# Fitting a minibinder to a Halobacteroidaceae flagellar protein

How can a small protein grip a surface that is both greasy and charged? This site, on a flagellar protein from Halobacteroidaceae, sets leucines and isoleucine among charged helical side chains, beside a loop bearing aspartate and tyrosine. A partner must cover the hydrocarbon while accommodating the polar groups.

Target: MGLKNCERCGQVFASDRKEICRDCEQEVEENFGKVRDYIYDHGQATIPEVHEETGVSVKEIKQFIREGRLVEYDMDISVECKRCGTDIKSGDYCSDCREELSQGLASKKKKIKQDLEGETKTGKMHTRRRRDK

Starting binder, 67 residues: NNDEEEDRLINELIELIDLIEDEQELAKEYKKQGEPEQYEQAKEFLEEQFAEFEEVQRKLKEVLKQQ

The predicted pose of the binder on its target:
Amino acid sequence: MGLKNCERCGQVFASDRKEICRDCEQEVEENFGKVRDYIYDHGQATIPEVHEETGVSVKEIKQFIREGRLVEYDMDISVECKRCGTDIKSGDYCSDCREELSQGLASKKKKIKQDLEGETKTGKMHTRRRRDK
Amino acid sequence: NNDEEEDRLINELIELIDLIEDEQELAKEYKKQGEPEQYEQAKEFLEEQFAEFEEVQRKLKEVLKQQ
Repeated sequence: MGLKNCERCGQVFASDRKEICRDCEQEVEENFGKVRDYIYDHGQATIPEVHEETGVSVKEIKQFIREGRLVEYDMDISVECKRCGTDIKSGDYCSDCREELSQGLASKKKKIKQDLEGETKTGKMHTRRRRDK
Repeated sequence: NNDEEEDRLINELIELIDLIEDEQELAKEYKKQGEPEQYEQAKEFLEEQFAEFEEVQRKLKEVLKQQ
């Protein structure tokens, strides 16, 4: 049972497991309801439009979309891929960027590992290096 | 659709690469300065992070196969 600062408002509160206080939890759920209801009533909406009409911050609206909460309701609203900026319905990355990031990260790790192995190979020869995969 | 899990795993790989790159630079400095004990500790840490990277990569491949 510890004291911690709410990640949303900064107030001190008592919790073992929560990252935001009860008041902020209620506000987030109220804001989600406003966003959901507005988009449902209008069928298609832009993030600036939802912000202007509901008063919910752009950051919070984007977070609801990325968390997939609006996908469950088959809503026609999107956020940008954090890498390339294309429209996506949930998450952080589009499918193309997921593939490119996965391949690029694997290649970068492999290159760093190879550089490290090259620094430690002195005076000995290993004939089975080609099977090291 | 496991887009959220895929992105979580990708973000984990990004964090691991940042850690690996930082430790690689430390290892280079330890070798240059002639600090062999610190250099070997950095290499051991890097090997641990490579193994963790491979485990996260394995999980990502499994998630992609479910699609």

All structures and binding effects here are computed with a model, not measured. Each round mutates the working design, the best binder so far, which begins as the starting sequence.

## Round 1

Problem: In the binder's first helix, Ile17 rests against target Leu105, Lys108 and Lys109, and Gln24 against Ile112. What do I17W and Q24V together do to predicted affinity?

Solution: They lower it and are dropped. The model cannot place this variant reliably. Bulky tryptophan may crowd the target helix, but the paired test cannot assign blame.

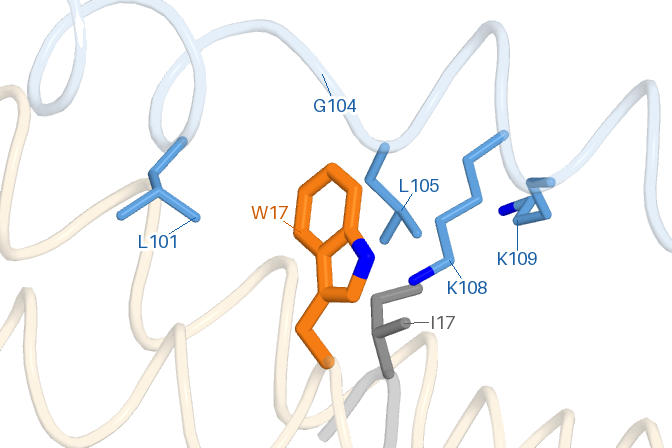
I17W near target Leu105, Lys108 and Lys109, with the old side chain gray, the new one orange and target residues blue. Here and below, any dashes link polar atoms that lie close in one sampled model; the discussion ignores those that don't recur across predictions.

## Round 2

Problem: Phe50, in the binder's second helix, lies against target Lys109, Ile112 and Lys113. What happens to modelled affinity when F50Y is introduced?

Solution: It falls, so Phe50 stays. Tyrosine adds target Leu116, but the binder shifts. Despite new contacts elsewhere, its Ile14 and Ile17 both lose target Leu105, and Ile17 loses Lys109. Accommodating the hydroxyl may cost better packing along the first helix.

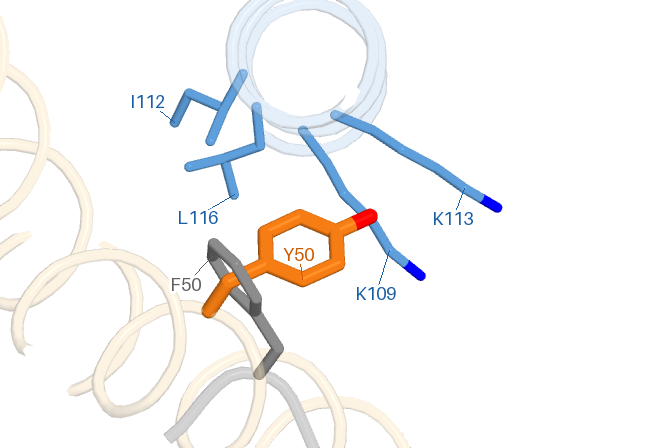
F50Y with target Lys109, Ile112, Lys113 and Leu116.

## Round 3

Problem: Binder Gln24 touches target Ile112. How does Q24F rate for predicted binding?

Solution: Beneficial, most likely, and it joins the working design. The binder shifts, and Phe24 covers target Ile112, Asp115 and Leu116. A nonpolar side chain plausibly suits this largely greasy patch better than an amide.

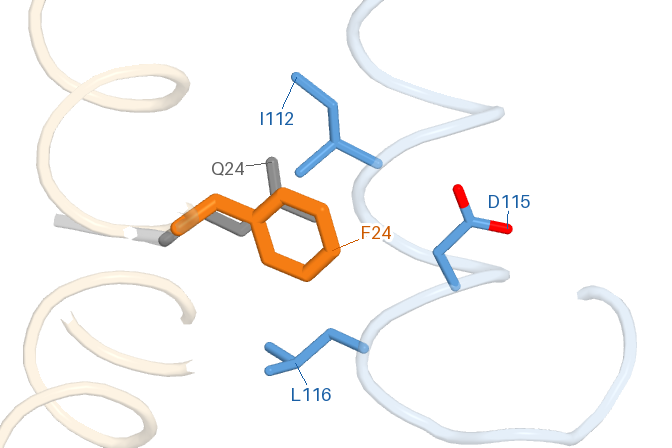
Q24F with target Ile112, Asp115 and Leu116.

## Round 4

Problem: Neither Glu4 nor Lys28, in the binder's first helix, touches the target consistently. Describe the change in predicted affinity from E4V with K28H.

Solution: It rises, and both are kept. Val4 packs against target Glu67, His28 hydrogen-bonds to target Glu119, and binder Asp7 gains a hydrogen bond to the target's Tyr93 backbone. Removing a negative charge near Glu67 could help, as could the new bonds, but neither mutation can be credited alone.

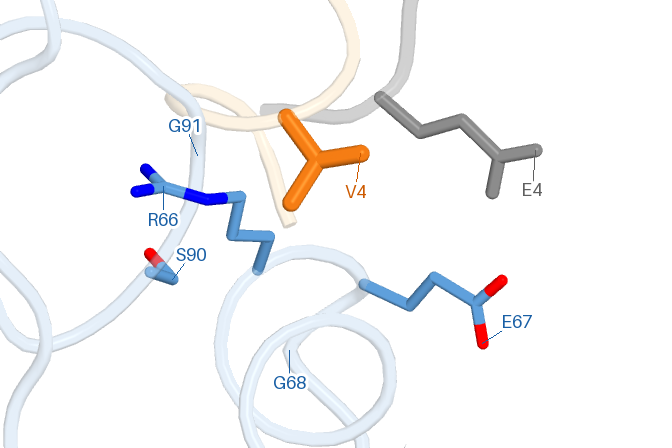
E4V near target Arg66, Glu67 and Gly68.

## Round 5

Problem: Binder Ile14 touches target Leu105, while Ile17 meets Leu105, Lys108 and Lys109. Would a variant with I14M and I17L be expected to bind better than the working design?

Solution: Probably not; it is predicted to fall far short and is discarded. No dependable bound arrangement emerges. Both replacements are hydrophobic, suggesting that shape matters somewhere in this pair.

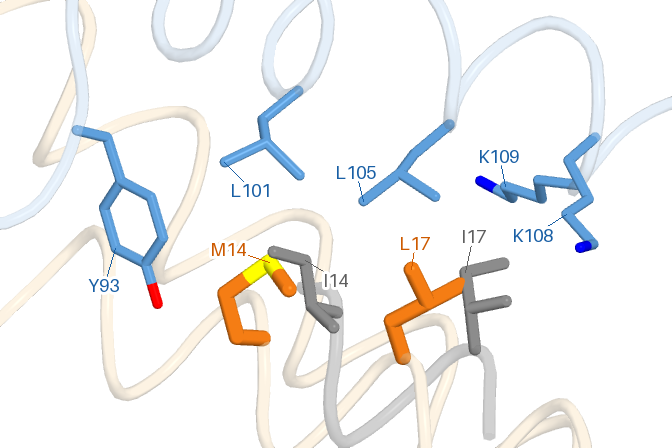
I14M and I17L with target Leu101, Leu105, Lys108 and Lys109.

## Round 6

Problem: Binder Glu6, early in the first helix, packs against target Arg98 and forms a salt bridge with it. What does E6M do to computed affinity?

Solution: It raises it, and Met6 is carried forward. The packing remains although the salt bridge goes. Binder Asp3 and Asp7 already pair with Arg98, so a third acid may be worth less than a nonpolar chain along the arginine.

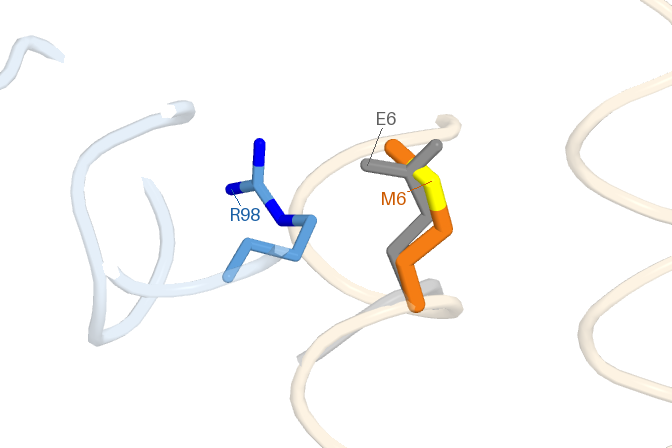
E6M beside target Arg98.

## Round 7

Problem: Binder Asp7 packs against target Asp92 and Tyr93, hydrogen-bonds to their backbone and forms a salt bridge with Arg98. What happens to predicted affinity with D7Y?

Solution: It falls steeply, so Asp7 stays. The model finds no convincing placement. Tyrosine is large and uncharged, and probably cannot replace a compact carboxylate linking the target's loop and helix.

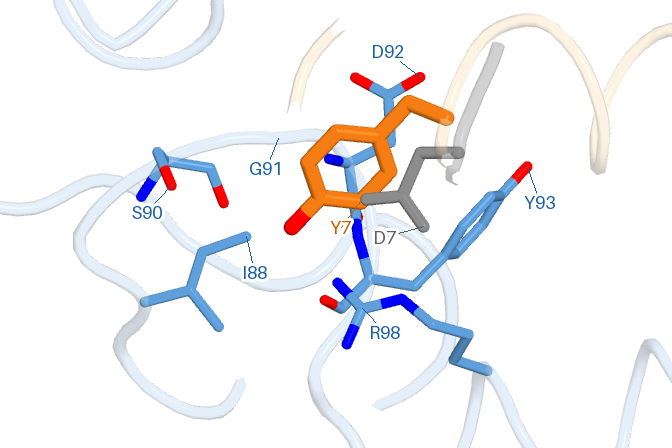
D7Y, laid onto the earlier design's pose, near target Asp92, Tyr93 and Arg98.

## Round 8

Problem: Lys43, in the binder's second helix, leans on target Leu116. Rate the predicted effect of K43S on binding.

Solution: Neutral, most likely, and it is not adopted. Serine only grazes Leu116, while binder His28 gains packing against target Glu119. The lysine's contact appears dispensable.

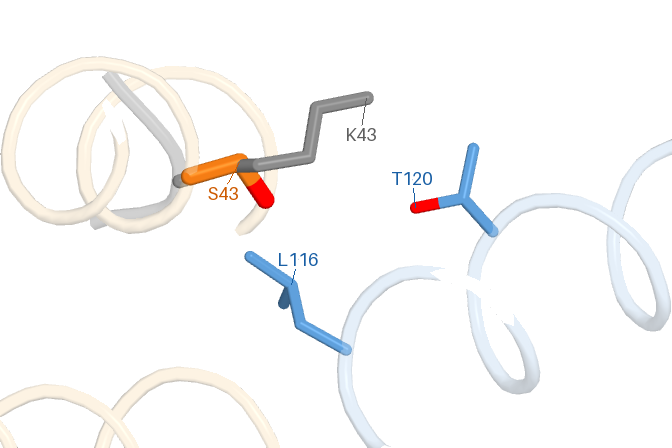
K43S with target Leu116 and Thr120.

## Round 9

Problem: Binder Ile14 sits against target Leu105. How does predicted affinity change with I14M alone?

Solution: It holds about steady, and Ile14 remains. Flexible methionine keeps Leu105 and also reaches target Leu101. This tolerance points to I17L, or the combination, as the trouble in round 5, although the working design has since gained Met6.

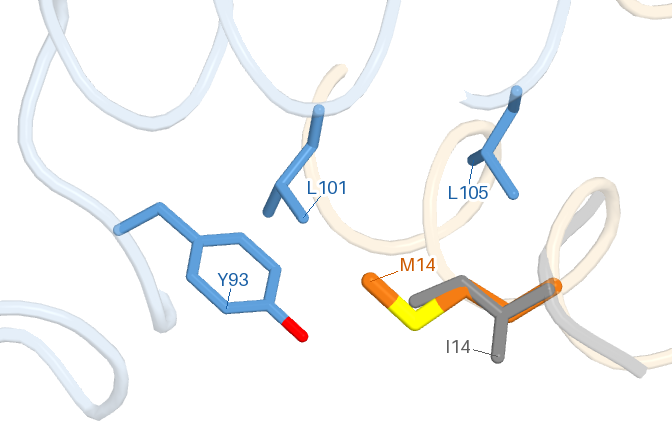
I14M with target Tyr93, Leu101 and Leu105.

## Round 10

Problem: Binder Phe24 now spans target Ile112, Asp115, Leu116 and Glu119. Would F24V be expected to outbind the working design?

Solution: Probably not; they come out about even, so Phe24 stays. Valine gives up those contacts and meets target Met125 instead. Nonpolar character may therefore matter more here than a ring. The result also casts suspicion on I17W in round 1, though that background differed.

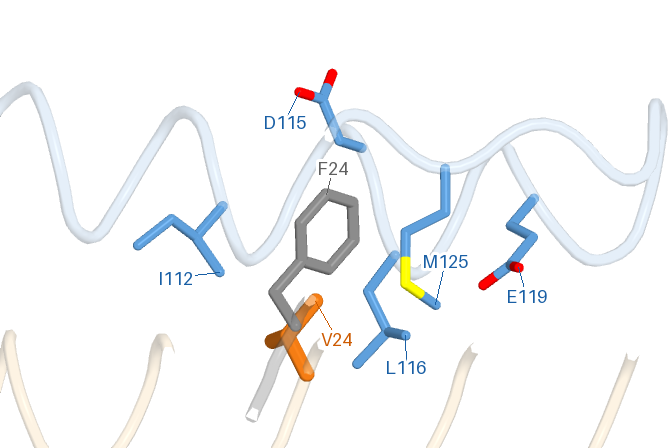
F24V with target Ile112, Asp115, Leu116, Glu119 and Met125.

## Round 11

Problem: Binder Phe50 now contacts target Lys109, Ile112, Lys113 and Leu116. What does F50L do to modelled affinity?

Solution: It leaves it about unchanged, and Phe50 is retained. Leucine keeps only Lys109. Other contacts trade off: for example, binder Leu13 gains target Leu105, while binder Phe53 loses target Ala106. This position seems to accept a smaller hydrophobe more readily than an added hydroxyl.

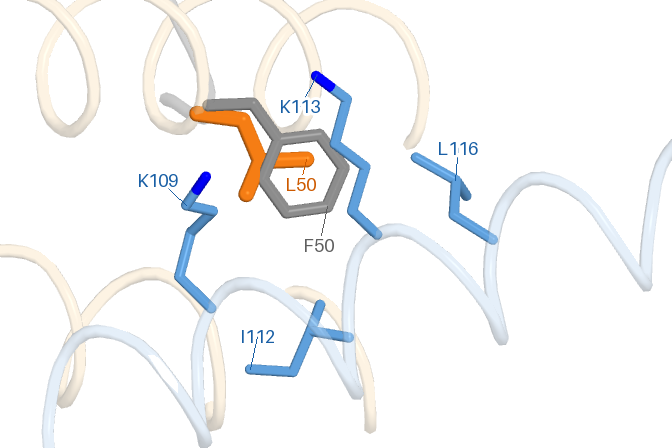
F50L with target Lys109, Ile112, Lys113 and Leu116.

## Round 12

Problem: Tyr39, in the binder's second helix, only brushes target Leu116, Glu119 and Thr120. What happens to computed affinity when Y39F removes its hydroxyl?

Solution: It holds about steady, so Tyr39 stays. Phenylalanine settles against all three residues, and binder Glu54 gains packing on target Lys109. These additions bring no clear predicted benefit, and the contacts do not explain why.

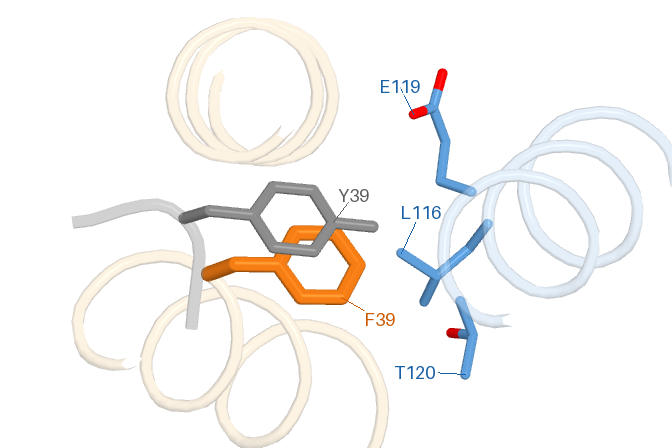
Y39F with target Leu116, Glu119 and Thr120.

## Round 13

Problem: Binder Lys43 rests on target Leu116. How does K43Y rate for predicted binding?

Solution: Probably neutral, and it is set aside. Tyrosine touches the same leucine and finds no new partner. A ring apparently offers no more here than lysine's hydrocarbon stem.

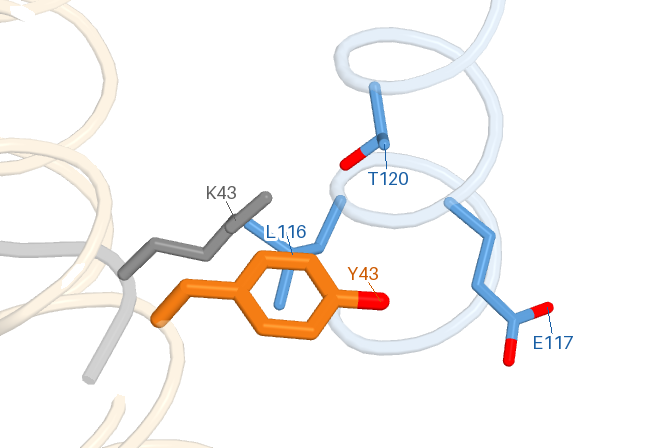
K43Y with target Leu116, Glu117 and Thr120.

## Round 14

Problem: Binder His28 hydrogen-bonds to target Glu119, and binder Tyr39 lightly touches Leu116, Glu119 and Thr120. Describe the change in predicted affinity from H28Y with Y39Q.

Solution: There is little change, and neither is kept. Tyr28 packs against target Thr122 and Gly123 and hydrogen-bonds to the Gly123 backbone. Gln39 makes no lasting contact, and binder Lys31 loses its bond to the target's Glu119 backbone. Gains and losses may cancel, or this end of the interface may be forgiving.

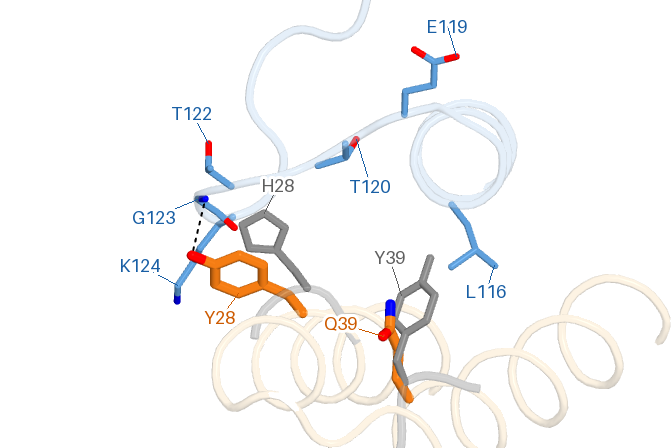
H28Y and Y39Q near target Glu119, Thr120, Thr122 and Gly123.

## Round 15

Problem: In the binder's first helix, Asn11 hydrogen-bonds to target Asp92 and Tyr93 and packs against the latter, while Leu13 skims target Leu105. Would N11L with L13Y be expected to improve binding?

Solution: Probably not; predicted binding is far weaker, and both are dropped. The model cannot settle on a complex. Leucine cannot make asparagine's side-chain hydrogen bonds, a plausible cause, but the bulk of Tyr13 could also contribute.

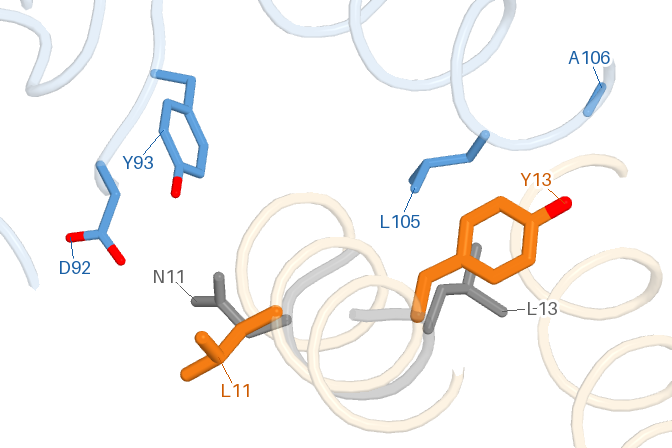
N11L and L13Y with target Asp92, Tyr93, Leu105 and Ala106.

## Round 16

Problem: Binder Asp7 bonds to the backbone of target Asp92 and Tyr93 and pairs with Arg98. What does D7P do to predicted affinity?

Solution: It lowers it sharply, and Asp7 stays. No trustworthy binding position is found. Proline can distort a helix, but tyrosine fares similarly here, so the simplest shared explanation is loss of the carboxylate.

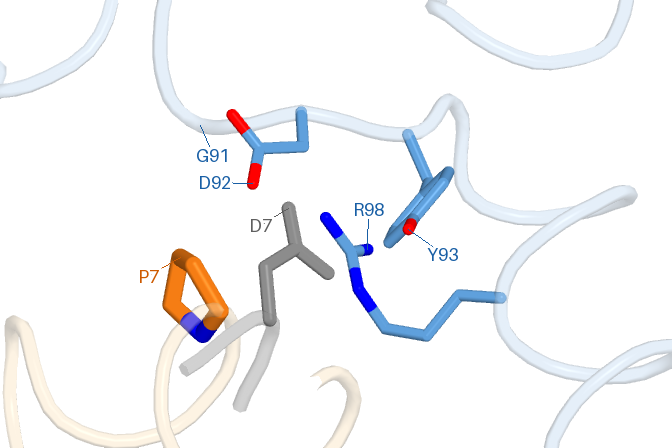
D7P, laid onto the earlier design's pose, near target Asp92, Tyr93 and Arg98.

## Round 17

Problem: Binder Lys43 packs against target Leu116. What happens to modelled affinity with K43R?

Solution: It stays about level, so Lys43 remains. Arginine keeps Leu116 and hydrogen-bonds to target Thr120, while binder His28 gains packing on target Glu119. With serine, tyrosine and arginine all comparable to lysine, this position probably contributes little.

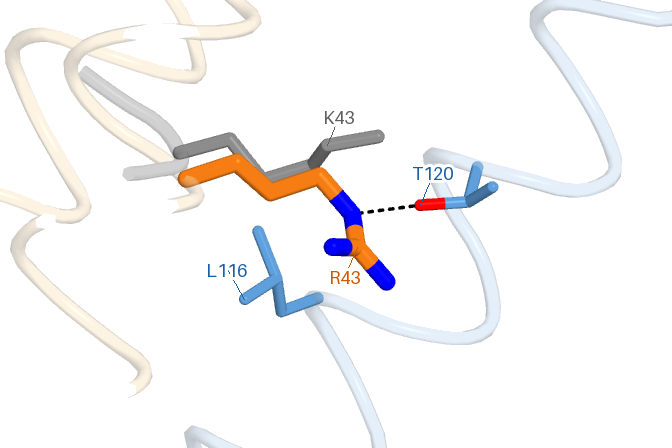
K43R with target Leu116 and Thr120.

## Round 18

Problem: Binder Asn11 hydrogen-bonds to target Asp92 and Tyr93, and binder His28 to target Glu119. Rate N11D with H28R for predicted binding.

Solution: Very harmful, most likely, and neither is kept. Arg28 forms a salt bridge with Glu119. Asp11 still bonds to Tyr93, but loses the bond to Asp92 and puts a negative charge beside it. Repulsion there is the likelier cause, though the mutations are not tested separately.

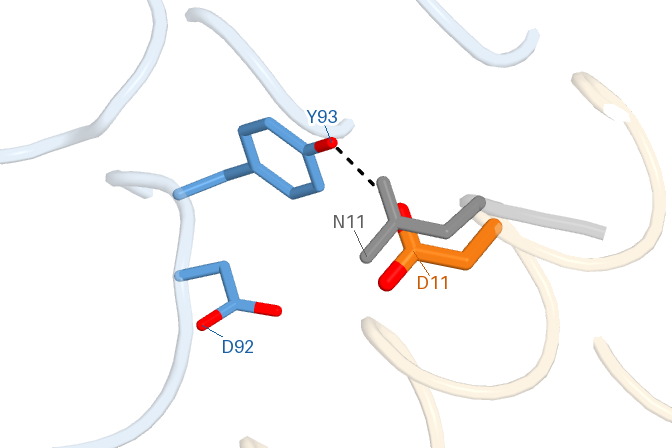
N11D with target Asp92 and Tyr93.

## What the predictions favor

The best design overall comes from round 6 and carries E4V, E6M, Q24F and K28H. It is predicted to bind far better than the start, with a confidently modelled interface.

Final binder: NNDVEMDRLINELIELIDLIEDEFELAHEYKKQGEPEQYEQAKEFLEEQFAEFEEVQRKLKEVLKQQ

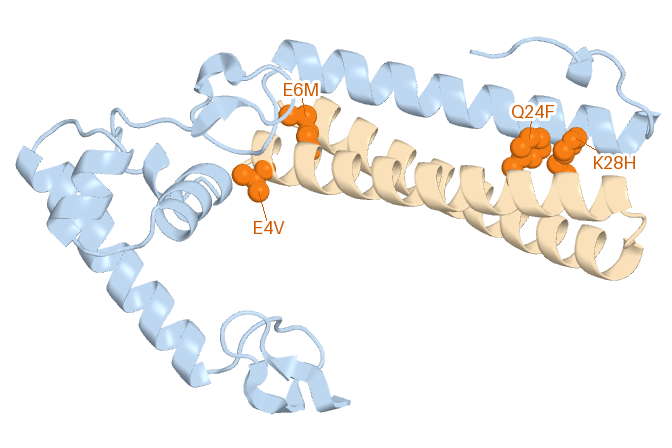
The whole final complex, with the target pale blue, the binder pale orange and side chains that differ from the start as orange spheres.

At the target's Asp92 and Tyr93 loop, the predictions favor short polar side chains: binder Asp7, which also pairs with target Arg98, and neutral Asn11. Avoid tyrosine or proline at 7. Leucine and aspartate at 11 are suspect, though each is tested only in a pair. Nearby, methionine is preferred to glutamate at 6.

Along the target helix from Leu101 to Leu116, the modelled interface rests on binder hydrophobes at 10, 14, 17, 20, 24, 46, 50 and 53, of which 10, 20, 46 and 53 go untested. Keep isoleucine at 17, since both variants altering it lose predicted affinity. Position 14 accepts methionine, 24 takes phenylalanine or valine, and 50 takes phenylalanine or leucine but disfavors tyrosine. Binder Glu21 and Glu54, also untested, supply salt bridges to the flanking target lysines.

Val4 and His28 are favored as a pair, while binder positions 39 and 43 tolerate varied chemistry without predicted gain. Above all, the predictions favor preserving the polar bonds to the target's loop and well-fitted nonpolar packing along its helix.